Side-chain replacements in a nanobody against a ParE-like toxin

The target was a type II bacterial toxin-antitoxin system ParE-like toxin domain-containing protein from unclassified Bacillota.

Target sequence: MYEVIVPHSVKRDLKKLDRAVAREIVQRLGELAYNPTLGTPLSGNLSHLNKLEVRYRTIEYRIVYKIVRERIEIHVIHIGTRENFYSELRRRL

Starting nanobody, numbered sequentially along its chain: QLQLVESGGGLVQAGGSMRLSCAASRNTSMMEVGWHRQAPGKQRELVAKIDLVLTDYADSVKGRFTISRDNTKNTVYLQMNSLKVEDTAVYYCAAKYIGKMSPYWGQGTQVTVSS

Here is the predicted structure of the unmutated complex.
């Protein structure tokens, strides 16, 4: 089981969400701990990062994370919606 | 391997306040940590839990009890205000990793509320 590392910036991402959405995302982070490959790699020069898409009602959310295999860790980078995804992600890198 | 030690219980008058502590032997920030209680002759019930940034409470304690976490001390607290005689129970701390079925349990701390 991988340890999921959630930095302060990602805790702020979660706090902006409705409770029902945040609860769904936390459940999916637990699933990632048991299966880090549930997501898919990002494209291009960001292929060292992964995204896991989480649909809640009509909105698609994305969890961006890095797998640190040597430490058995998942580092969460960003949680947000599909809109403005790359601009928000760039501010985290 | 994870050890949980409850403290802070004791005797308190109705209307009073008390804070319970659950000290963990390691970081629980990505664990669901909860307080459960068991009164004599009753089954153990969930009182409050904290999971990352989310908190949940039993209806009987909403507005009176507050769960909080201090990750620098690996400690979870239960602040209990406006205590009632029916809050008398052994209080247990439980922690589990997200996705695991079985929690780790502490040994419990007695809370007795007198009239």
């Amino acid at each position: 089981m991988y340890e999921v590392i959630v930095p302060h910036s990602v805790k702020r991402d979660l706090k902006k969400l409705d409770r029902a959405v945040a609860r769904e995302i936390v459940q999916r982070l637990g699933e990632l701990a048991y299966n880090p490959t549930l997501g898919t790699p990002l494209s291009g020069n960001l292929s060292h990062l992964n995204k896991l898409e989480v649909r809640y009602r009509t909105i698609e959310y994305r969890i961006v994370y890095k797998i640190v295999r040597e430490r058995i860790e998942i580092h969460v980078i960003h949680i947000g919606t599909r809109e403005n995804f790359y601009s928000e992600l760039r501010r985290r890198l | 391997q994870l050890q949980l030690v409850e403290s802070g219980g004791g005797l308190v008058q109705a209307g009073g306040s008390m804070r319970l502590s659950c000290a963990a032997s390691r970081n629980t920030s990505m664990m669901e940590v909860g307080w459960h209680r068991q009164a004599p002759g009753k089954q153990r019930e969930l009182v409050a839990k904290i999971d990352l940034v989310l908190t949940d409470y039993a209806d009987s304690v909403k507005g009176r009890f507050t769960i909080s976490r201090d990750n620098t001390k690996n400690t979870v607290y239960l602040q209990m205000n406006s205590l009632k005689v029916e809050d008398t129970a052994v209080y247990y701390c439980a922690a589990k990793y997200i996705g695991k079925m079985s929690p780790y349990w502490g040994q419990g701390t007695q809370v007795t509320v007198s009239s």

All structures and binding effects described here were computed rather than measured.

The first design changed binder Val53 to Glu in the CDR2 loop and was predicted to bind less well than the starting nanobody, which served as the reference until a design improved on it. Neither molecule could be placed reliably on the target, so no contact explained the result. The replacement traded a small hydrophobic side chain for a longer, negatively charged one.

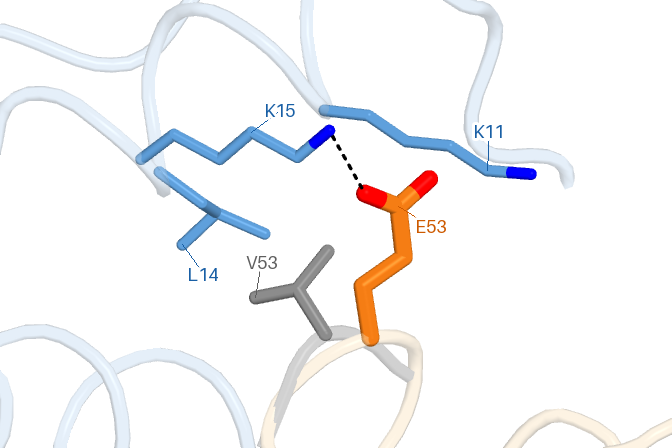
Val53 to Glu, with the old side chain in gray, the new one in orange, and target Lys11, Leu14 and Lys15 in blue. The close-ups each come from a single predicted structure, whose polar contacts are dashed; a bond that most other predictions lack is treated as absent in the text.

With Asp56 to Trp in CDR2, the binder was expected to fall short of the reference. Its position on the target remained uncertain. Either the loss of a negative charge or the arrival of a bulky ring could have been responsible.

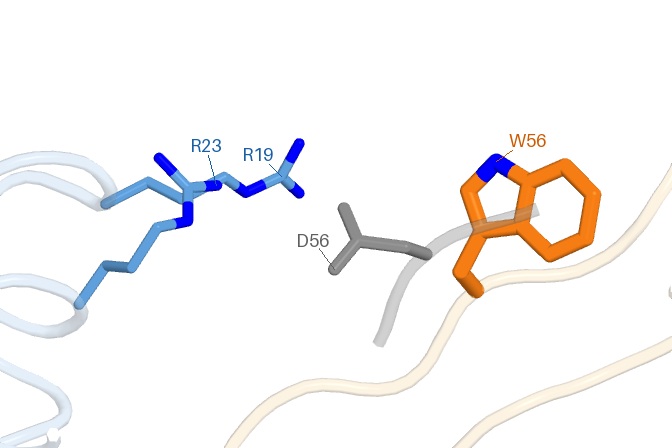
Asp56 to Trp, with target Arg19 and Arg23.

The Leu54 to Gln design, also altered in CDR2, lost predicted affinity. There were no dependable contacts to compare. Because glutamine is close to leucine in size but polar, the result suggested that hydrophobic character mattered here.

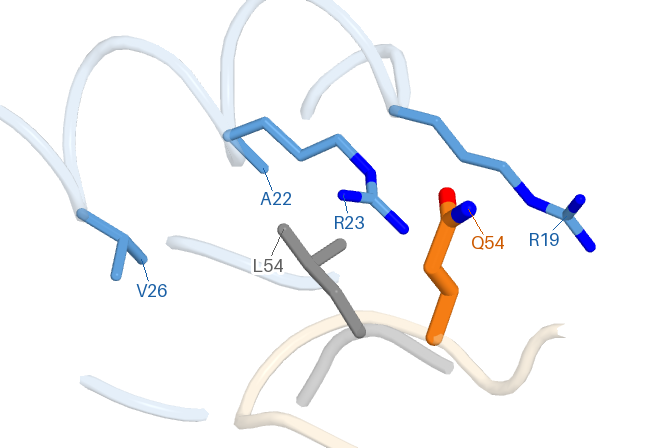
Leu54 to Gln, with target Arg19, Ala22, Arg23 and Val26.

The next design carried Tyr97 to Ser in the binder's CDR3 loop and underperformed the reference in modelled binding. Serine kept a hydroxyl group but gave up the aromatic ring. Without a trustworthy model of the complex, the role of that ring could not be assigned.

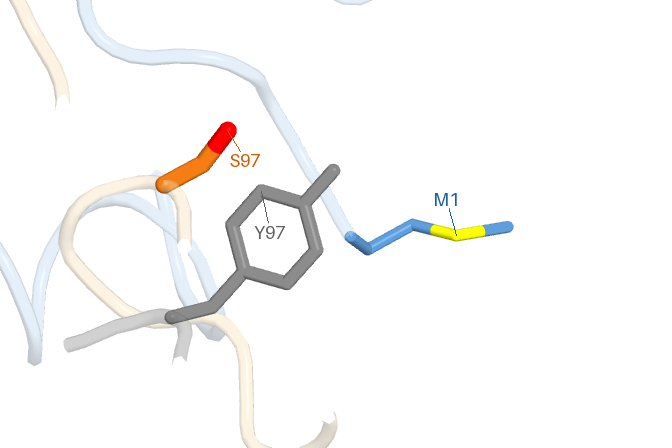
Tyr97 to Ser, with target Met1.

When Tyr97 to Asp was included instead, the binder was predicted to trail the reference. Its placement was again unresolved. A neutral and a charged small residue had now both fared worse than tyrosine, which pointed tentatively to the missing ring as the shared cost.

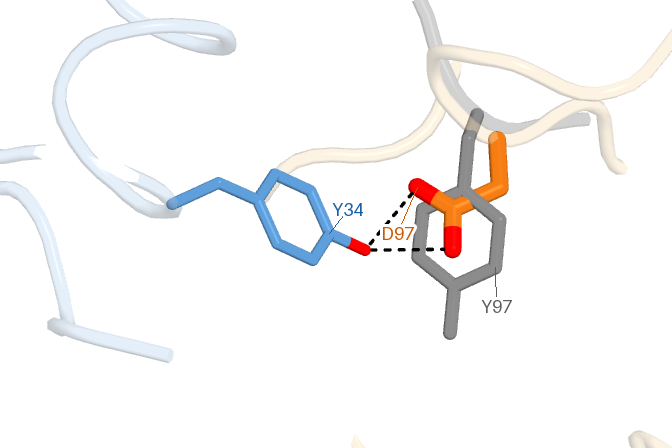
Tyr97 to Asp, with the old binder laid onto the new pose and target Tyr34 drawn.

The Gly99 to Phe design, in CDR3, had lower computed affinity than the reference, and the complex was too uncertain to show why. Glycine fits tight spaces and allows backbone angles that other residues disfavor, and phenylalanine would have removed both advantages.

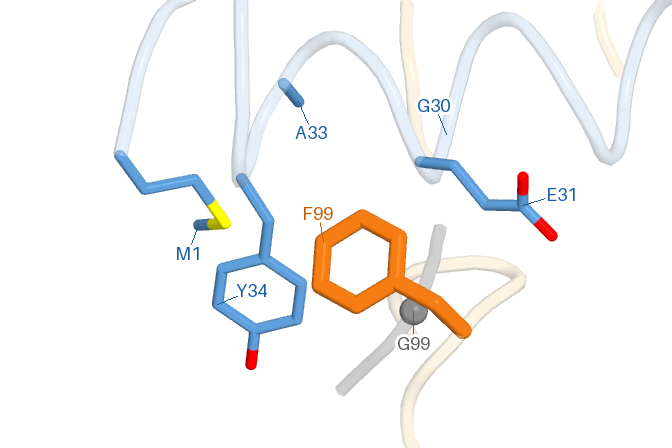
Gly99 to Phe, with target Met1, Gly30, Glu31, Ala33 and Tyr34.

A binder carrying Ile98 to Gln, in the same loop, was predicted to bind more weakly than the reference. A polar amide may have been a poor substitute for a branched hydrocarbon, although no reliable structure supported that inference.

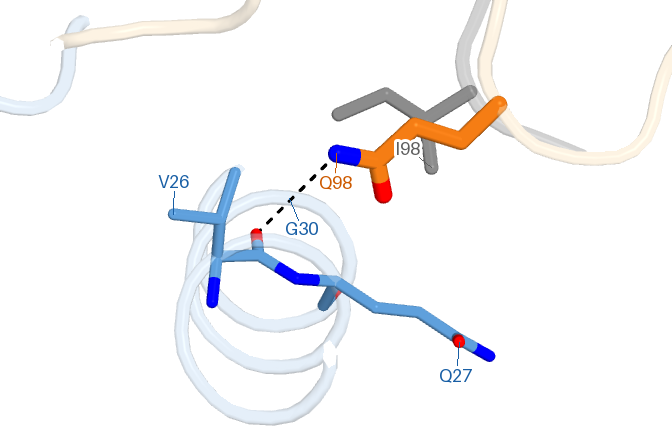
Ile98 to Gln, with the old binder laid onto the new pose and target Val26, Gln27 and Gly30 drawn.

With Leu52 to Asp in CDR2, the binder was expected to do worse than the reference. Its contacts could not be established. Aspartate offers less nonpolar surface than leucine and is costly to remove from water, so it would have suited a buried position poorly.

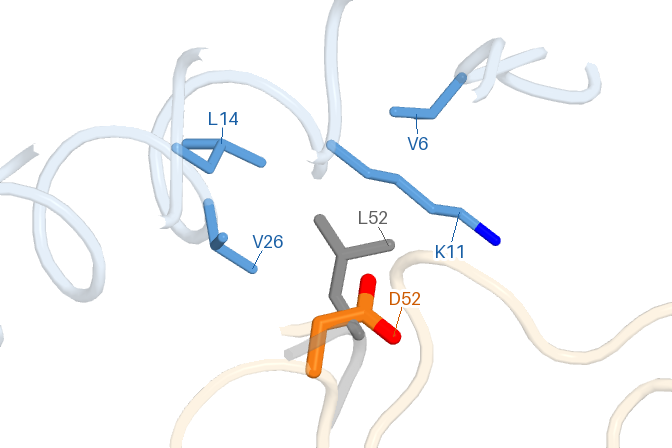
Leu52 to Asp, with target Val6, Lys11, Leu14 and Val26.

The Leu54 to Asp design gave up predicted affinity. It too lacked a settled orientation on the target, but the outcome agreed with that of glutamine at this CDR2 position. Charged or not, a polar side chain seemed to serve less well than leucine.

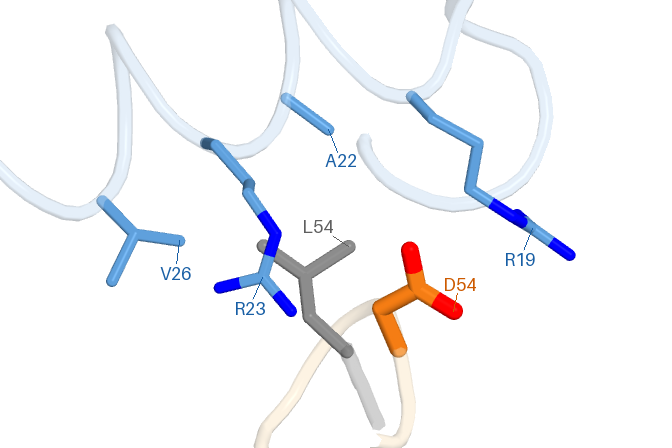
Leu54 to Asp, with target Arg19, Ala22, Arg23 and Val26.

The design carrying Val53 to Ile roughly matched the reference in modelled binding, and valine was kept. The contacts were still unknown. Isoleucine and valine are both branched and hydrophobic, so this CDR2 position appeared to tolerate an extra carbon more readily than the charge of glutamate.

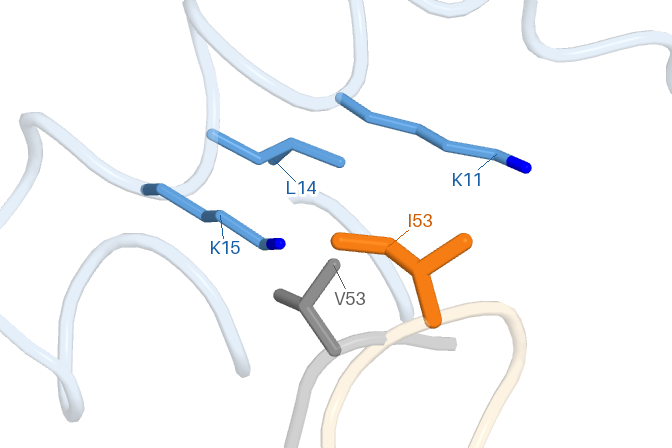
Val53 to Ile, with target Lys11, Leu14 and Lys15.

With Asp51 to Val in CDR2, the binder was predicted to outbind the reference by a wide margin. The aspartate version had no reliable placement, whereas the new design had a defined one, with binder Val51 resting against Val26 in a target helix. A likely reason was that a carboxylate had been unfavorable beside this nonpolar residue, while valine could shed water and pack there. This design became the reference.

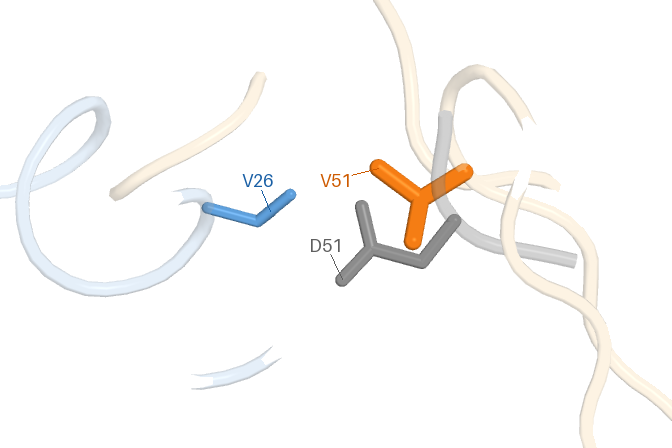
Asp51 to Val, with target Val26.

The Leu54 to Trp design, built on that new reference, suffered a large loss of predicted affinity. Leucine had lain against Ala22, Arg23 and Val26 along the target helix. Tryptophan still met Ala22 but exchanged the other two for target Arg19. Its rigid rings probably could not fit where leucine had. Together with the glutamine and aspartate results, this suggested a need for a hydrophobic side chain of moderate size, and leucine stayed.

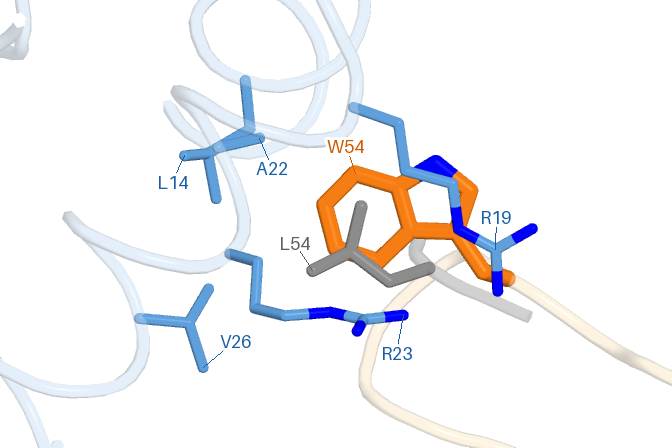
Leu54 to Trp, with target Leu14, Arg19, Ala22, Arg23 and Val26.

The next design carried Lys100 to Ser in CDR3 and outperformed the reference in computed binding. Lysine had only grazed target Tyr34, whereas serine sat against target Met1. Its neighbors gained contacts too: binder Tyr97 met target Glu3, and binder Ile98 met target Leu29. Removing a long, charged side chain may have let the loop settle more closely against the target. This design, containing both Val51 and Ser100, became the reference.

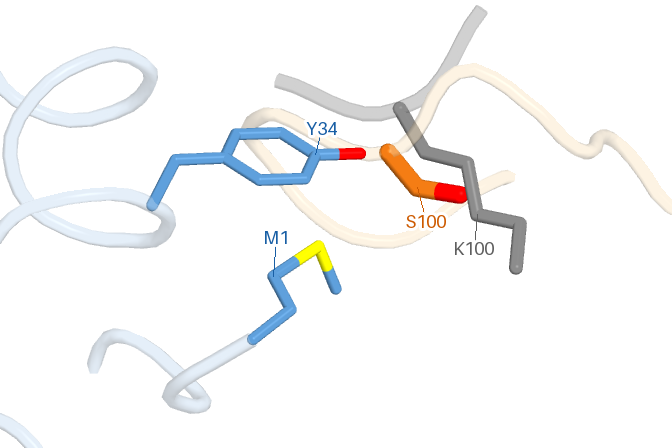
Lys100 to Ser, with target Met1 and Tyr34.

When Ser100 to Tyr was included, the binder was expected to underperform the reference. Tyrosine packed against target Tyr34 instead of Met1, while binder Met30 lost contact with target Ile5 and binder Tyr97 with target Glu3. Like lysine, the larger residue seemed to reach Tyr34 at the expense of the fit elsewhere. Serine was retained.

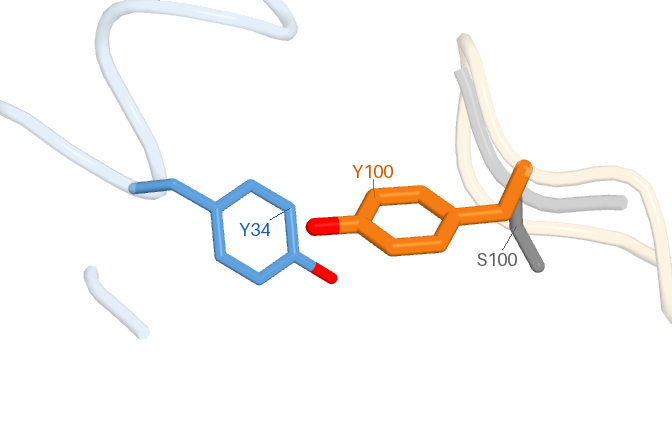
Ser100 to Tyr, with the old binder laid onto the new pose and target Tyr34 drawn.

The Met30 to Asn design, in CDR1, gained greatly in predicted affinity. Methionine had packed against Ile5 in a target strand and Val6 in the adjoining loop. Asparagine kept the Ile5 contact and formed hydrogen bonds to the backbone of target Val6 and to target Lys11. Its short amide can both donate and accept hydrogen bonds, so it probably satisfied polar groups that methionine could not. Hydrophobic target residues still offer a polar backbone. Asn30 joined Val51 and Ser100 in the reference.

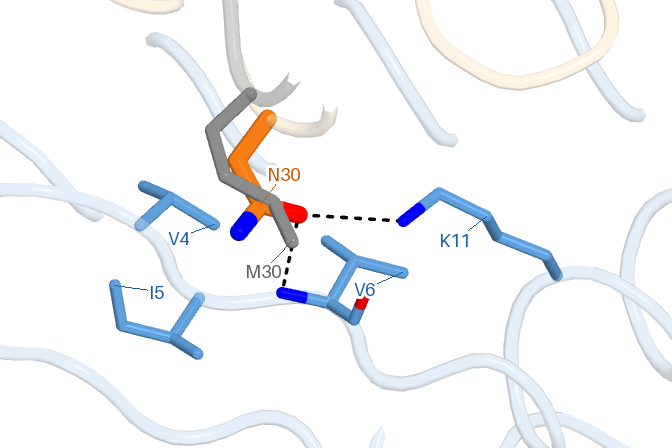
Met30 to Asn, with target Val4, Ile5, Val6 and Lys11.

With Leu52 to Thr in CDR2, the binder was predicted to track the reference closely. Both side chains packed against target Val6 and Leu14. Nearby, target Lys11 lost its hydrogen bond to binder Asn30 and gained one to the backbone of binder Ser29, perhaps an even trade. Threonine is uncharged and has a methyl group, which may explain why it was tolerated where aspartate, tested in the starting nanobody, was not. Leucine was kept.

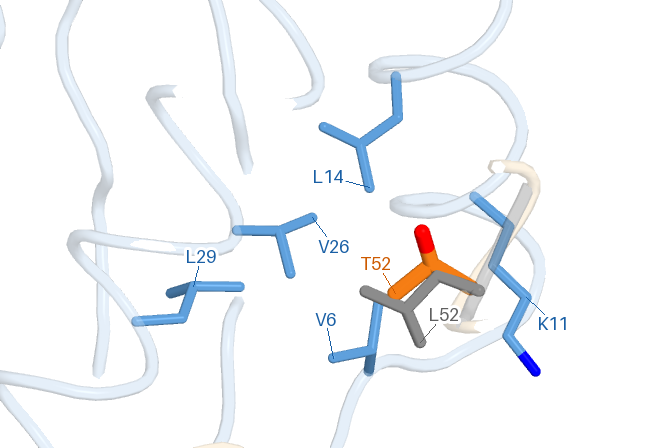
Leu52 to Thr, with target Val6, Lys11, Leu14, Val26 and Leu29.

The best design overall combined Asp51 to Val, Lys100 to Ser and Met30 to Asn. It was predicted to bind far better than the starting nanobody, and its interface was modelled with confidence.

Final sequence: QLQLVESGGGLVQAGGSMRLSCAASRNTSNMEVGWHRQAPGKQRELVAKIVLVLTDYADSVKGRFTISRDNTKNTVYLQMNSLKVEDTAVYYCAAKYIGSMSPYWGQGTQVTVSS

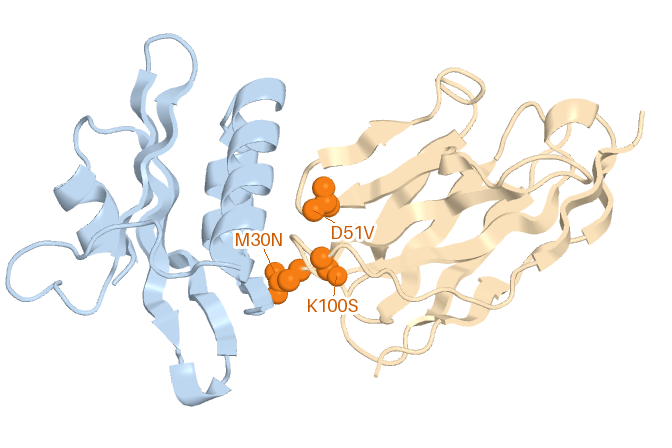
The whole final complex, with the target in pale blue, the binder in pale orange and the side chains that differ from the start as orange spheres.

Taken together, the predictions favored a run of small to medium hydrophobic side chains in CDR2, set mostly against the target's helices. Binder Val51 met target Val26, Leu52 met target Val6 and Leu14, Val53 met target Lys11 and Leu14, and Leu54 met target Ala22 and Arg23. Threonine at 52 and isoleucine at 53 were tolerated without benefit. Beside this patch, the backbone of binder Thr55 hydrogen-bonded to target Arg19, and binder Asp56 formed salt bridges with target Arg19 and Arg23, which suggested that negative charge belonged at 56.

In CDR1, the predictions favored a short hydrogen-bonding side chain at position 30. Binder Arg26 also formed a salt bridge with target Glu3, although that position was never varied. In CDR3, they favored an aromatic Tyr97 against target Glu3, a hydrophobic Ile98 against target Leu29, Gly99 with its backbone hydrogen-bonded to target Tyr34, and a small Ser100 against target Met1. The choices to avoid, by these predictions, were acidic residues at binder positions 51 through 54, a polar or very bulky residue at 54, tryptophan at 56, small polar residues at 97, glutamine at 98, and large side chains at 99 or 100.